Greasy patches are rarely greasy all the way across, and that is the problem this site poses. Helices on the target offer leucine, isoleucine, valine and phenylalanine side chains, which favor nonpolar partners. Asparagine, lysine, arginine and tyrosine lie among and around them, and these can pay for hydrogen bonds or opposite charge. A binder has to match each kind of neighbor in the right place.

The target is the transcriptional regulator MraZ from an Oscillospiraceae bacterium; the sequence shown may be one domain of it. No laboratory binding measurements inform what follows: structures and outcomes alike are computed.

Target sequence: MVATLLYGGYQHNIDKKGRLAIPSKLREQLGESFMICRGIYGKRCLCVYSTENWNNLVSAIGSLPNAKASVVKRFLYDGAFEVSFDSQGRILIPSTLREYANLDVEAHIIGMDTNLEIWNKELWDEENARYSPESVAEIVETLDF

Starting binder, a 65-residue minibinder: SEEDEEEEIEKLMKKIRNIQHLIGFVMQIMEENDAKDEERREIFLEILEDLEEIKKKLIEKLAEQ

A model of the two together, with the target as the first chain:
Amino acid sequence: MVATLLYGGYQHNIDKKGRLAIPSKLREQLGESFMICRGIYGKRCLCVYSTENWNNLVSAIGSLPNAKASVVKRFLYDGAFEVSFDSQGRILIPSTLREYANLDVEAHIIGMDTNLEIWNKELWDEENARYSPESVAEIVETLDF
Amino acid sequence: SEEDEEEEIEKLMKKIRNIQHLIGFVMQIMEENDAKDEERREIFLEILEDLEEIKKKLIEKLAEQ
């Protein structure tokens, strides 16, 4: 089976109605409808899953005993939305998720194997700057305490 | 066959990735929910323990391929 991995980085703007154009290459891999939710590991970004990958994630919850699975599902579903593309390949990002990820105008979209991430552009640049040669040198100076 | 082994390896890797994503999600839930709720925190720690055990078993199965 040909691996359908999501990758690539793109910068697009969110319009005043909260719509974001998704690059055509990534749209092909997401399908007609998909899920958007909060990022994982405390990151202030959004995750977007194809229906297949979302179902696989939900199936993994089913590996837990029912009581524990119900707890996890409640939190996952409360912050998740099903979205689809309009005729121009844009998605409407729910306002609660835009507030969560500090999304205003400039967004960075990056494919991450089985999902997309949508970042505030400035926060994305800060995340990447943590691993620049300049930032590594600064970290080393701080650690010499 | 080699094709059957590759399919099983792919399935196992996908399952492991999904469990790891779920671990990350549960950790985010814990960060967003105050540690003041000690009973709730304990439940999520038990969930993380269960997920880590499931992941461990999948990794062991992958190593047998």

The binder meets the target with two helices. In the starting model, helix 1 places Leu22, Phe25 and Ile29 against the target's nonpolar side chains, while Glu32 pairs with target Arg38. Helix 2 adds Phe44 and Ile47, and its Asp50 pairs with target Lys68. Each mutant below is built on the working design, and its mutations are carried forward only if predicted binding improves.

What does N18M do, swapping a polar side chain for a longer, nonpolar one in helix 1?

Result: a predicted gain, so N18M joins the working design. Asn18 makes only slight contact with target Asn56, Leu57 and Ala60. Met18 sits more firmly against Asn56 and Leu57 and also reaches Thr114. Its greater nonpolar surface probably helps.

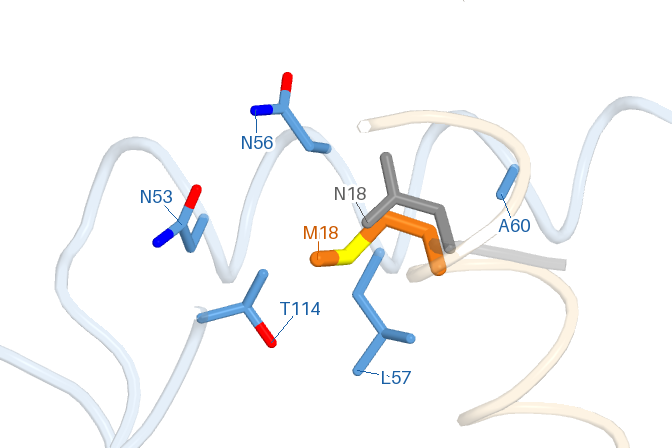
Close-up of N18M, with the old side chain gray, the new one orange and target residues Asn53, Asn56, Leu57, Ala60 and Thr114 blue. These views use one predicted model apiece and draw its polar contacts as dashes; the text counts only contacts that most of the models share.

Does E10I, which trades a negative charge for a nonpolar side chain near the start of helix 1, change the outcome?

Result: predicted binding is unchanged, and the working design keeps Glu10. The glutamate hydrogen-bonds to the backbone of target Met1, whereas Ile10 has no lasting partner. The salt bridge from binder Glu32 to target Arg38 also disappears from the model. Neither loss appears to carry much weight here.

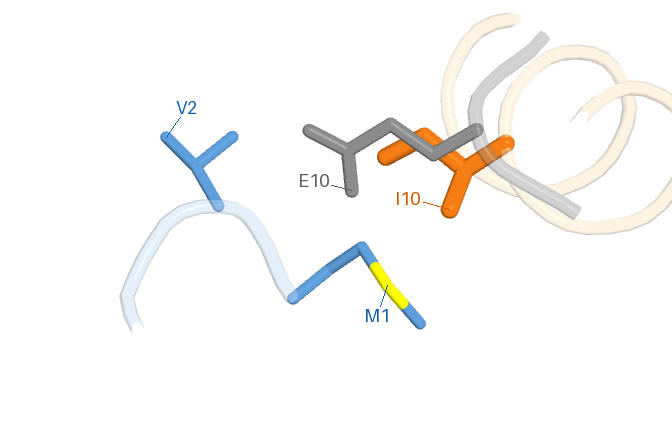
Close-up of E10I beside target residues Met1 and Val2.

How does the interface respond to Q28V, a polar-to-nonpolar mutation further along helix 1?

Result: the mutant outperforms the working design in silico, and Val28 is carried forward. Gln28 touches target Ile40 and Gly42 and hydrogen-bonds to Tyr100 and the backbone of Gly42. Val28 gives up those hydrogen bonds, keeps the Ile40 and Gly42 contacts and adds Phe75. Several binder contacts with target Tyr41 vanish too, while binder Phe25 gains Leu57. A nonpolar side chain plausibly suits Ile40 and Phe75 better.

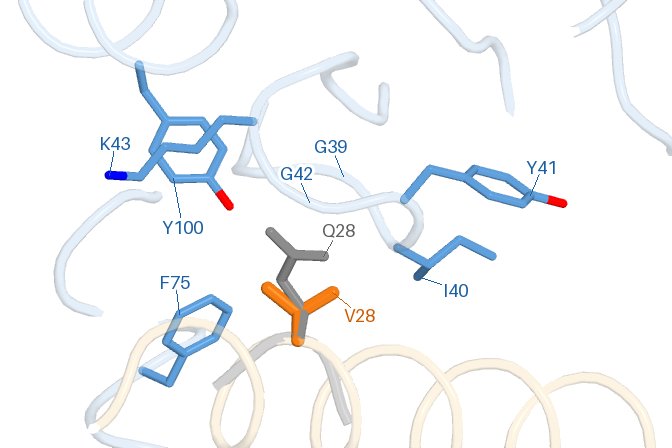
Close-up of Q28V among target residues Ile40, Gly42, Phe75 and Tyr100.

One turn later in helix 1, what follows from I29K, which puts a positive charge where a nonpolar side chain was?

Result: a large predicted loss; the working design retains Ile29. Both side chains are modelled against target Phe75, but with Lys29 in place, binder Val28 loses Ile40 and Gly42, and Phe25 loses Leu57. New contacts by Arg17, Met18 and Ile19 do not make up for this. A likely reason is that a charged side chain is a poor match for this nonpolar surface.

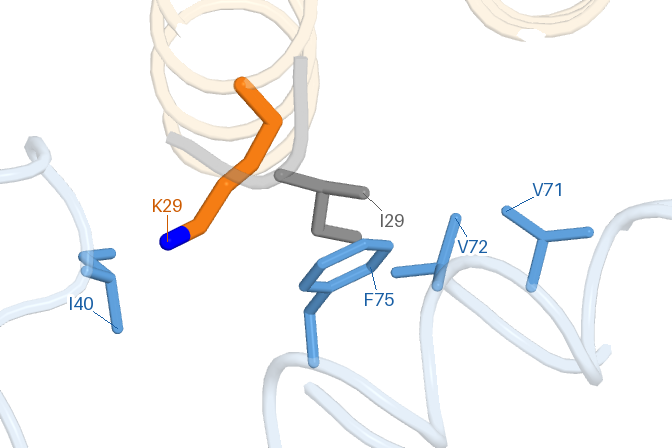
Close-up of I29K near target residues Ile40, Val71, Val72 and Phe75.

What if three helix 1 positions change together, as K14Y + M18R + H21L?

Result: this mutant underperforms in silico by a wide margin, and none of its mutations is kept. In the working design, Lys14 forms a salt bridge with target Glu52 and touches Asn56, Met18 lies against Asn56, Leu57 and Thr114, and His21 hydrogen-bonds to Tyr49 and also touches Asn115. The mutant's placement is too uncertain to assign new contacts. The blame cannot be divided among the three mutations.

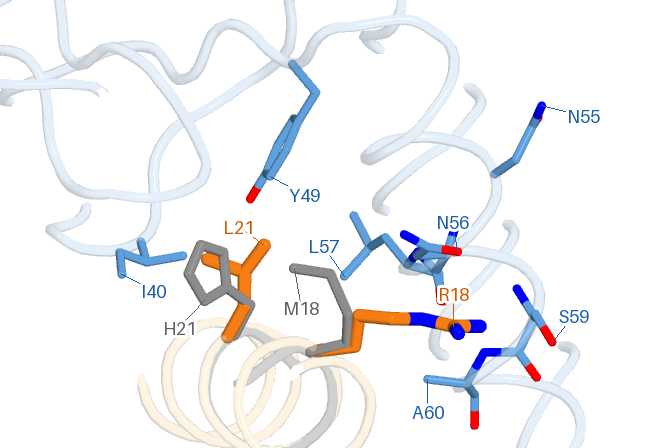
Close-up of M18R and H21L, with the mutant laid onto the earlier design's pose, near target residues Tyr49, Asn56 and Leu57.

Is H21Q, a swap of one polar side chain for another in helix 1, a different matter on its own?

Result: predicted binding is unchanged, so His21 stays for now. His21 hydrogen-bonds to target Tyr49 and packs against Tyr49 and Asn115. Gln21 keeps the hydrogen bond but not the packing. Since both side chains can hydrogen-bond, the retained link may explain the even result.

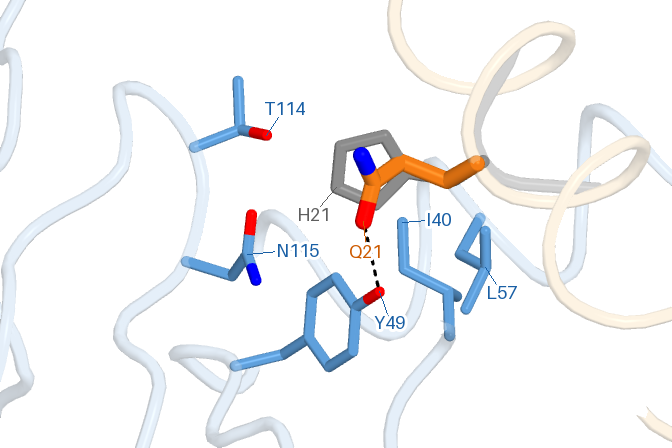
Close-up of H21Q with target residues Tyr49 and Asn115.

Back at the start of helix 1, what does E10A do by removing most of the side chain and its charge?

Result: no predicted change, and Glu10 remains. In the current model it only grazes target Met1, and Ala10 has no lasting contact. Binder Lys14 and Arg17 pick up Thr114 and Asp113 respectively. With so little contact to lose, a neutral outcome is unsurprising.

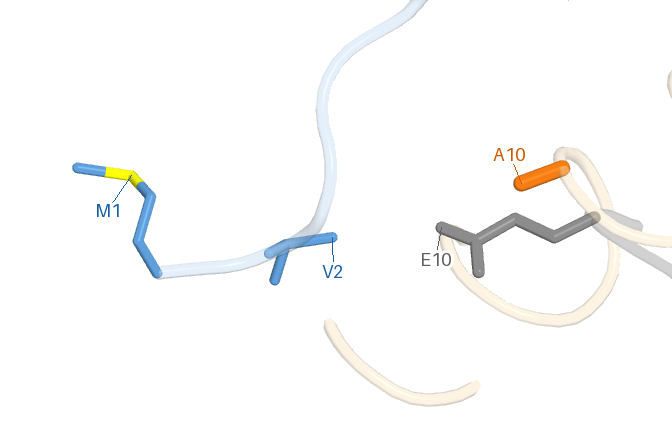
Close-up of E10A beside target residues Met1 and Val2.

How does L22Q fare, placing a polar side chain of similar length in the middle of helix 1?

Result: predicted binding is strongly reduced, and Leu22 stays. Leu22 packs against target Leu57, Ala60 and Ile61. No reliable placement emerges for the mutant, so its own contacts cannot be read. The probable cost is putting a polar amide into a nonpolar pocket.

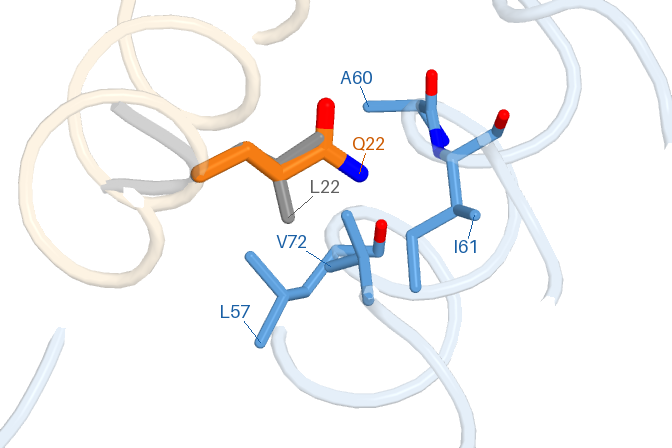
Close-up of L22Q, laid onto the earlier design's pose, with target residues Leu57, Ala60 and Ile61.

And L22E, which brings a negative charge to that same position?

Result: another large predicted loss, leaving the working design as it was. The leucine's contacts with target Leu57, Ala60 and Ile61 have no dependable replacement, because the mutant's pose is again unsettled. Charge is likely to be unwelcome against these nonpolar neighbors.

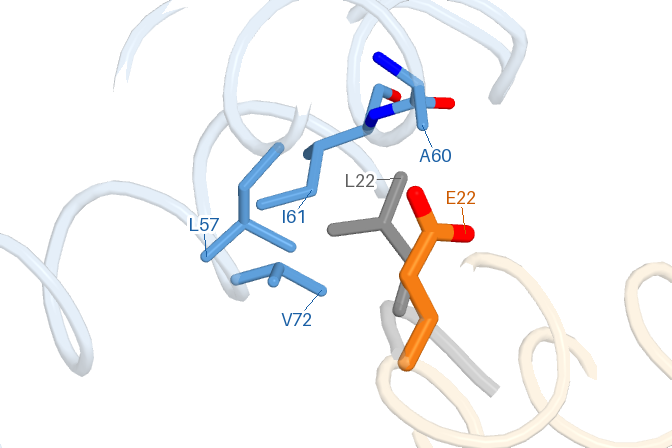
Close-up of L22E with target residues Leu57, Ala60 and Ile61.

What happens when F25L + I29T in helix 1 are combined with D50E in helix 2?

Result: a predicted loss, and all three mutations are dropped. Phe25 touches target Ile40, Tyr49, Leu57, Phe75 and Leu76; Leu25 keeps only Ile40. Thr29 still meets Phe75, and Glu50 still pairs with Lys68. The smaller side chain at position 25 may be part of the problem, but the mutations are not tested separately.

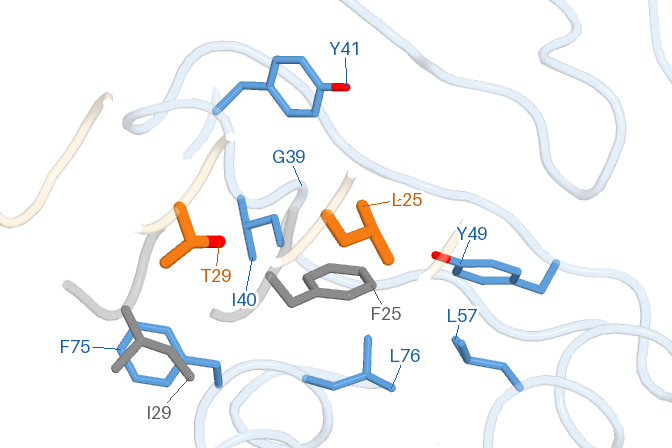
Close-up of F25L and I29T among target residues Ile40, Tyr49, Leu57, Phe75 and Leu76.

Can K14L + H21Q in helix 1 and I43L in helix 2 work as a set?

Result: predicted binding is improved, and all three mutations enter the working design. Leu14 loses the salt bridge with target Glu52 but still touches Asn56. Gln21 keeps its hydrogen bond to Tyr49, and Leu43 lightly meets Lys68 and Val71, where Ile43 has no steady contact. Elsewhere, binder Lys15 and Arg17 gain hydrogen bonds, to Ser63 and to Thr114 and the Met112 backbone. H21Q alone is neutral in the earlier background, so the gain may lie with K14L, I43L or the combination.

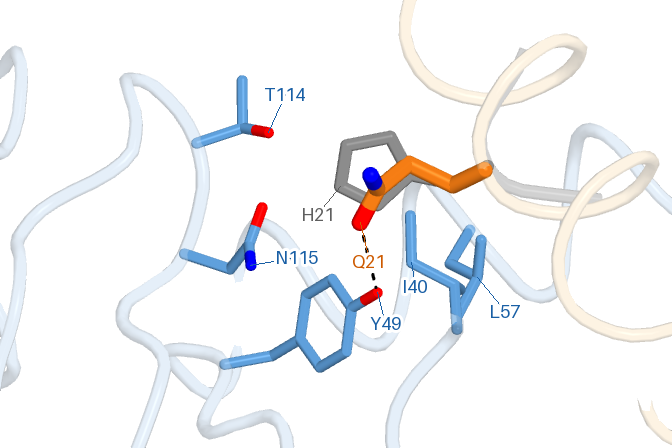
Close-up of H21Q, one of the three mutations, with target residues Tyr49 and Asn115.

Does L51F, which adds an aromatic ring in helix 2, alter the picture?

Result: predicted binding holds level, and Leu51 is retained. Both side chains pack against target Leu64, although binder Ile47 loses its own contact there. Both being nonpolar, they may simply serve equally well.

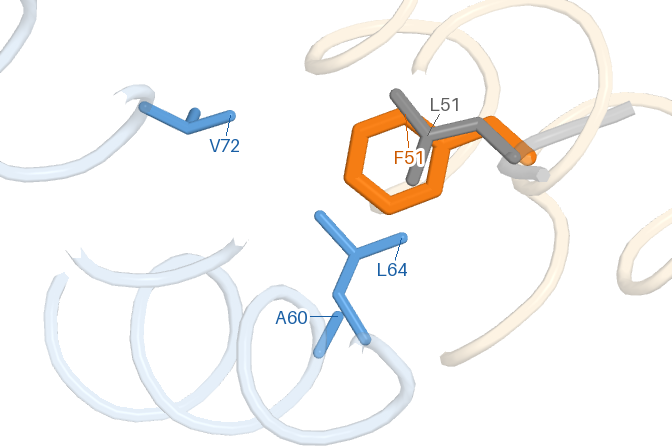
Close-up of L51F near target residues Ala60, Leu64 and Val72.

Does E10A behave differently now that the background has changed?

Result: it does not; the prediction is again neutral, and Glu10 stays. Here Glu10 packs against target Met1, a contact Ala10 lacks, while binder Leu43 gains Lys68. The Met1 contact seems to matter little.

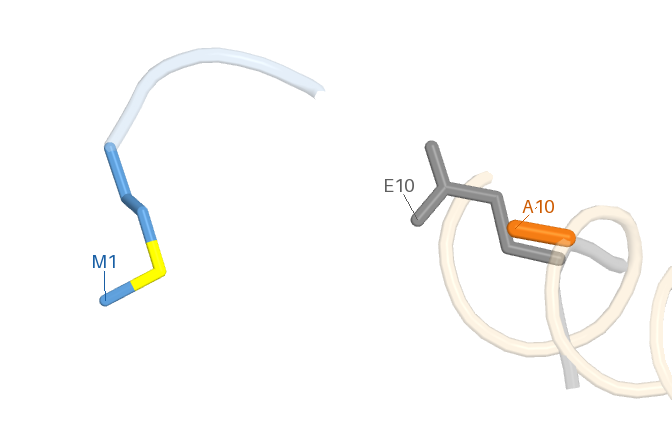
Close-up of E10A beside target residue Met1.

What does E46D do, shortening an acidic side chain in helix 2?

Result: no predicted change, so Glu46 remains. Glutamate and aspartate each form a salt bridge with target Lys68. The preserved negative charge probably accounts for the tie.

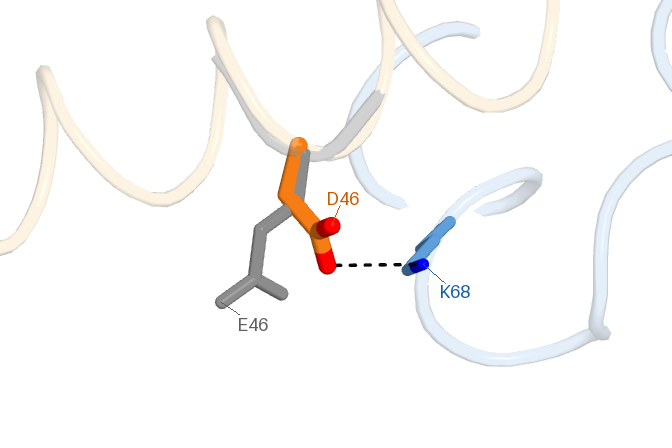
Close-up of E46D with target residue Lys68.

Near the polar edge of helix 1, what is the effect of R17H?

Result: the mutant matches the working design in silico, which keeps Arg17. Arg17 hydrogen-bonds to target Thr114 and to the backbone of Met112. His17 retains the Thr114 bond and packing but loses the Met112 link, which therefore appears dispensable.

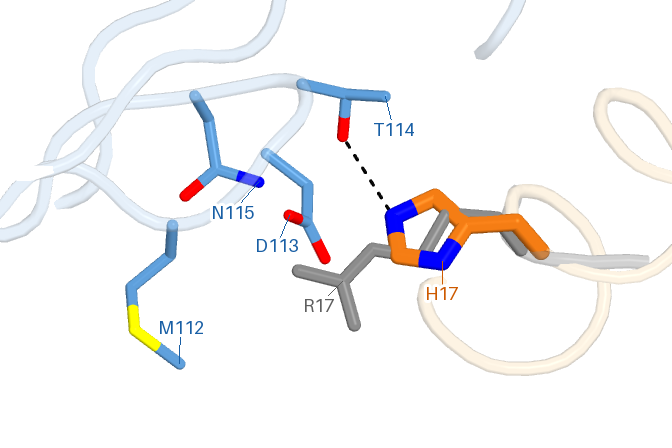
Close-up of R17H with target residues Met112 and Thr114.

What does R40M change, replacing a positive charge with a nonpolar side chain in helix 2?

Result: predicted binding is unaffected, and Arg40 stays. Neither residue has a steady target contact, which fits the neutral result. Binder Phe44 does gain a contact with target Phe75.

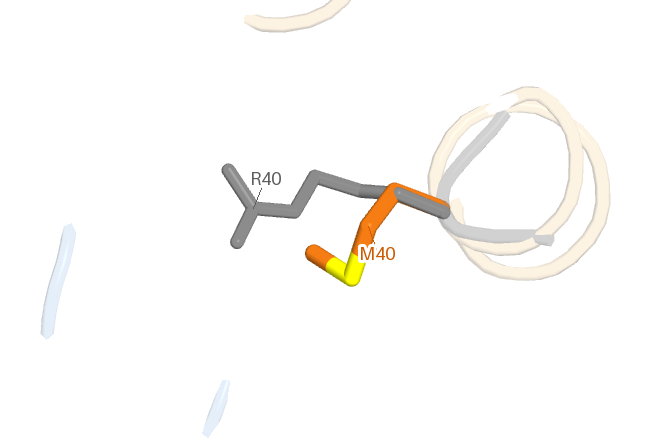
Close-up of R40M, with no target residue near enough to be drawn.

How does M18S, a small polar replacement, compare with the methionine in helix 1?

Result: a predicted loss, and Met18 is kept. Met18 packs against target Asn53, Asn56, Leu57 and Thr114. Ser18 only skims Asn56, Leu57 and Ala60, and Gln21 trades its hydrogen bond to Tyr49 for one to Thr114. The serine is probably too small to fill the space.

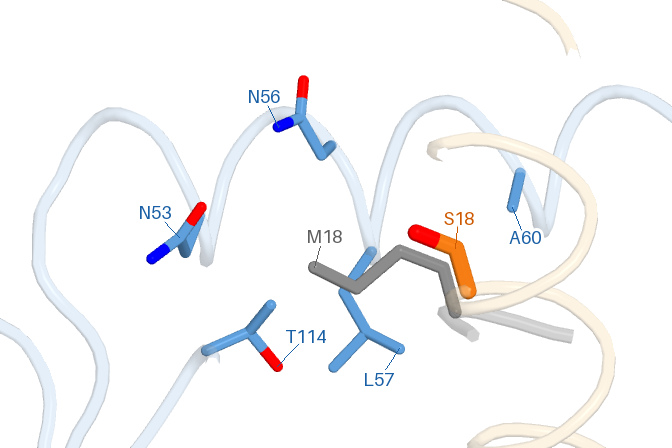
Close-up of M18S among target residues Asn53, Asn56, Leu57 and Thr114.

Finally, what of I47T, which makes a nonpolar helix 2 position smaller and more polar?

Result: predicted binding is unchanged, and Ile47 remains. Ile47 touches target Leu64, Lys68, Val71 and Val72; Thr47 keeps only the first two. Binder Ile29 gains Val71 and Asp50 packs against Lys68, but the contacts do not settle why the loss costs nothing.

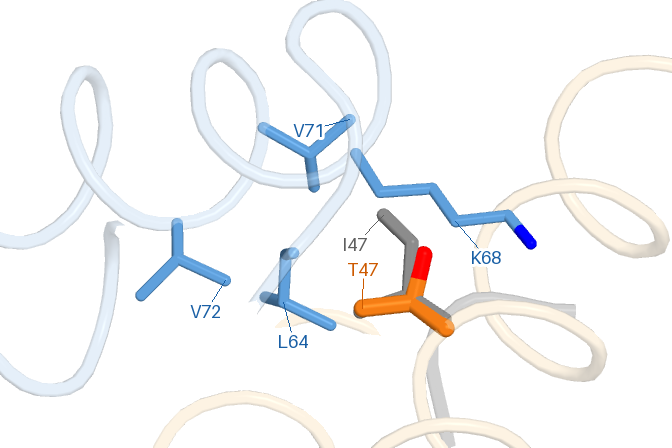
Close-up of I47T with target residues Leu64, Lys68, Val71 and Val72.

The overall best is therefore the working design carrying N18M + Q28V + K14L + H21Q + I43L, with a large predicted gain over the starting binder.

Final binder: SEEDEEEEIEKLMLKIRMIQQLIGFVMVIMEENDAKDEERRELFLEILEDLEEIKKKLIEKLAEQ

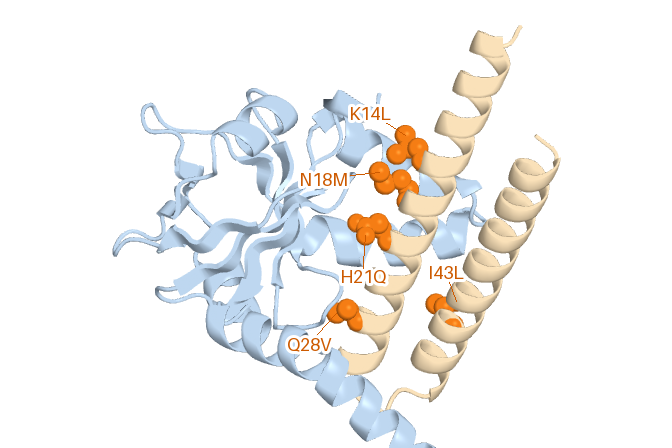
The whole final complex, with the target pale blue, the binder pale orange and the side chains that differ from the start shown as orange spheres.

What does this target want from a binder? The predictions favor a nonpolar stripe along helix 1. Position 22 is the clearest case: it needs leucine's nonpolar character against target Leu57, Ala60 and Ile61, and both Gln and Glu are predicted to be very costly. Position 18 favors a long nonpolar side chain, with Met ahead of both Asn and Ser. Position 28 favors Val over Gln beside Ile40 and Gly42.

At position 29, keep Ile near Phe75 and avoid Lys; Thr is tested only in company. Phe25 makes broad nonpolar contact, but its replacement also comes bundled, so its separate value is unproven. The same caution covers Leu14 and Leu43, which arrive together.

Polar groups belong at the rim. At position 21, Gln and His are interchangeable when swapped alone, and both can reach Tyr49. An acid at 46 suits Lys68, whether Glu or Asp, and Asp50 offers a second negative partner. Positions 10, 17, 40, 47 and 51 tolerate the single mutations tried, so they look like places for adjusting other properties. Above all, the predictions advise against placing charge or an unmatched polar group in the middle of the nonpolar stripe.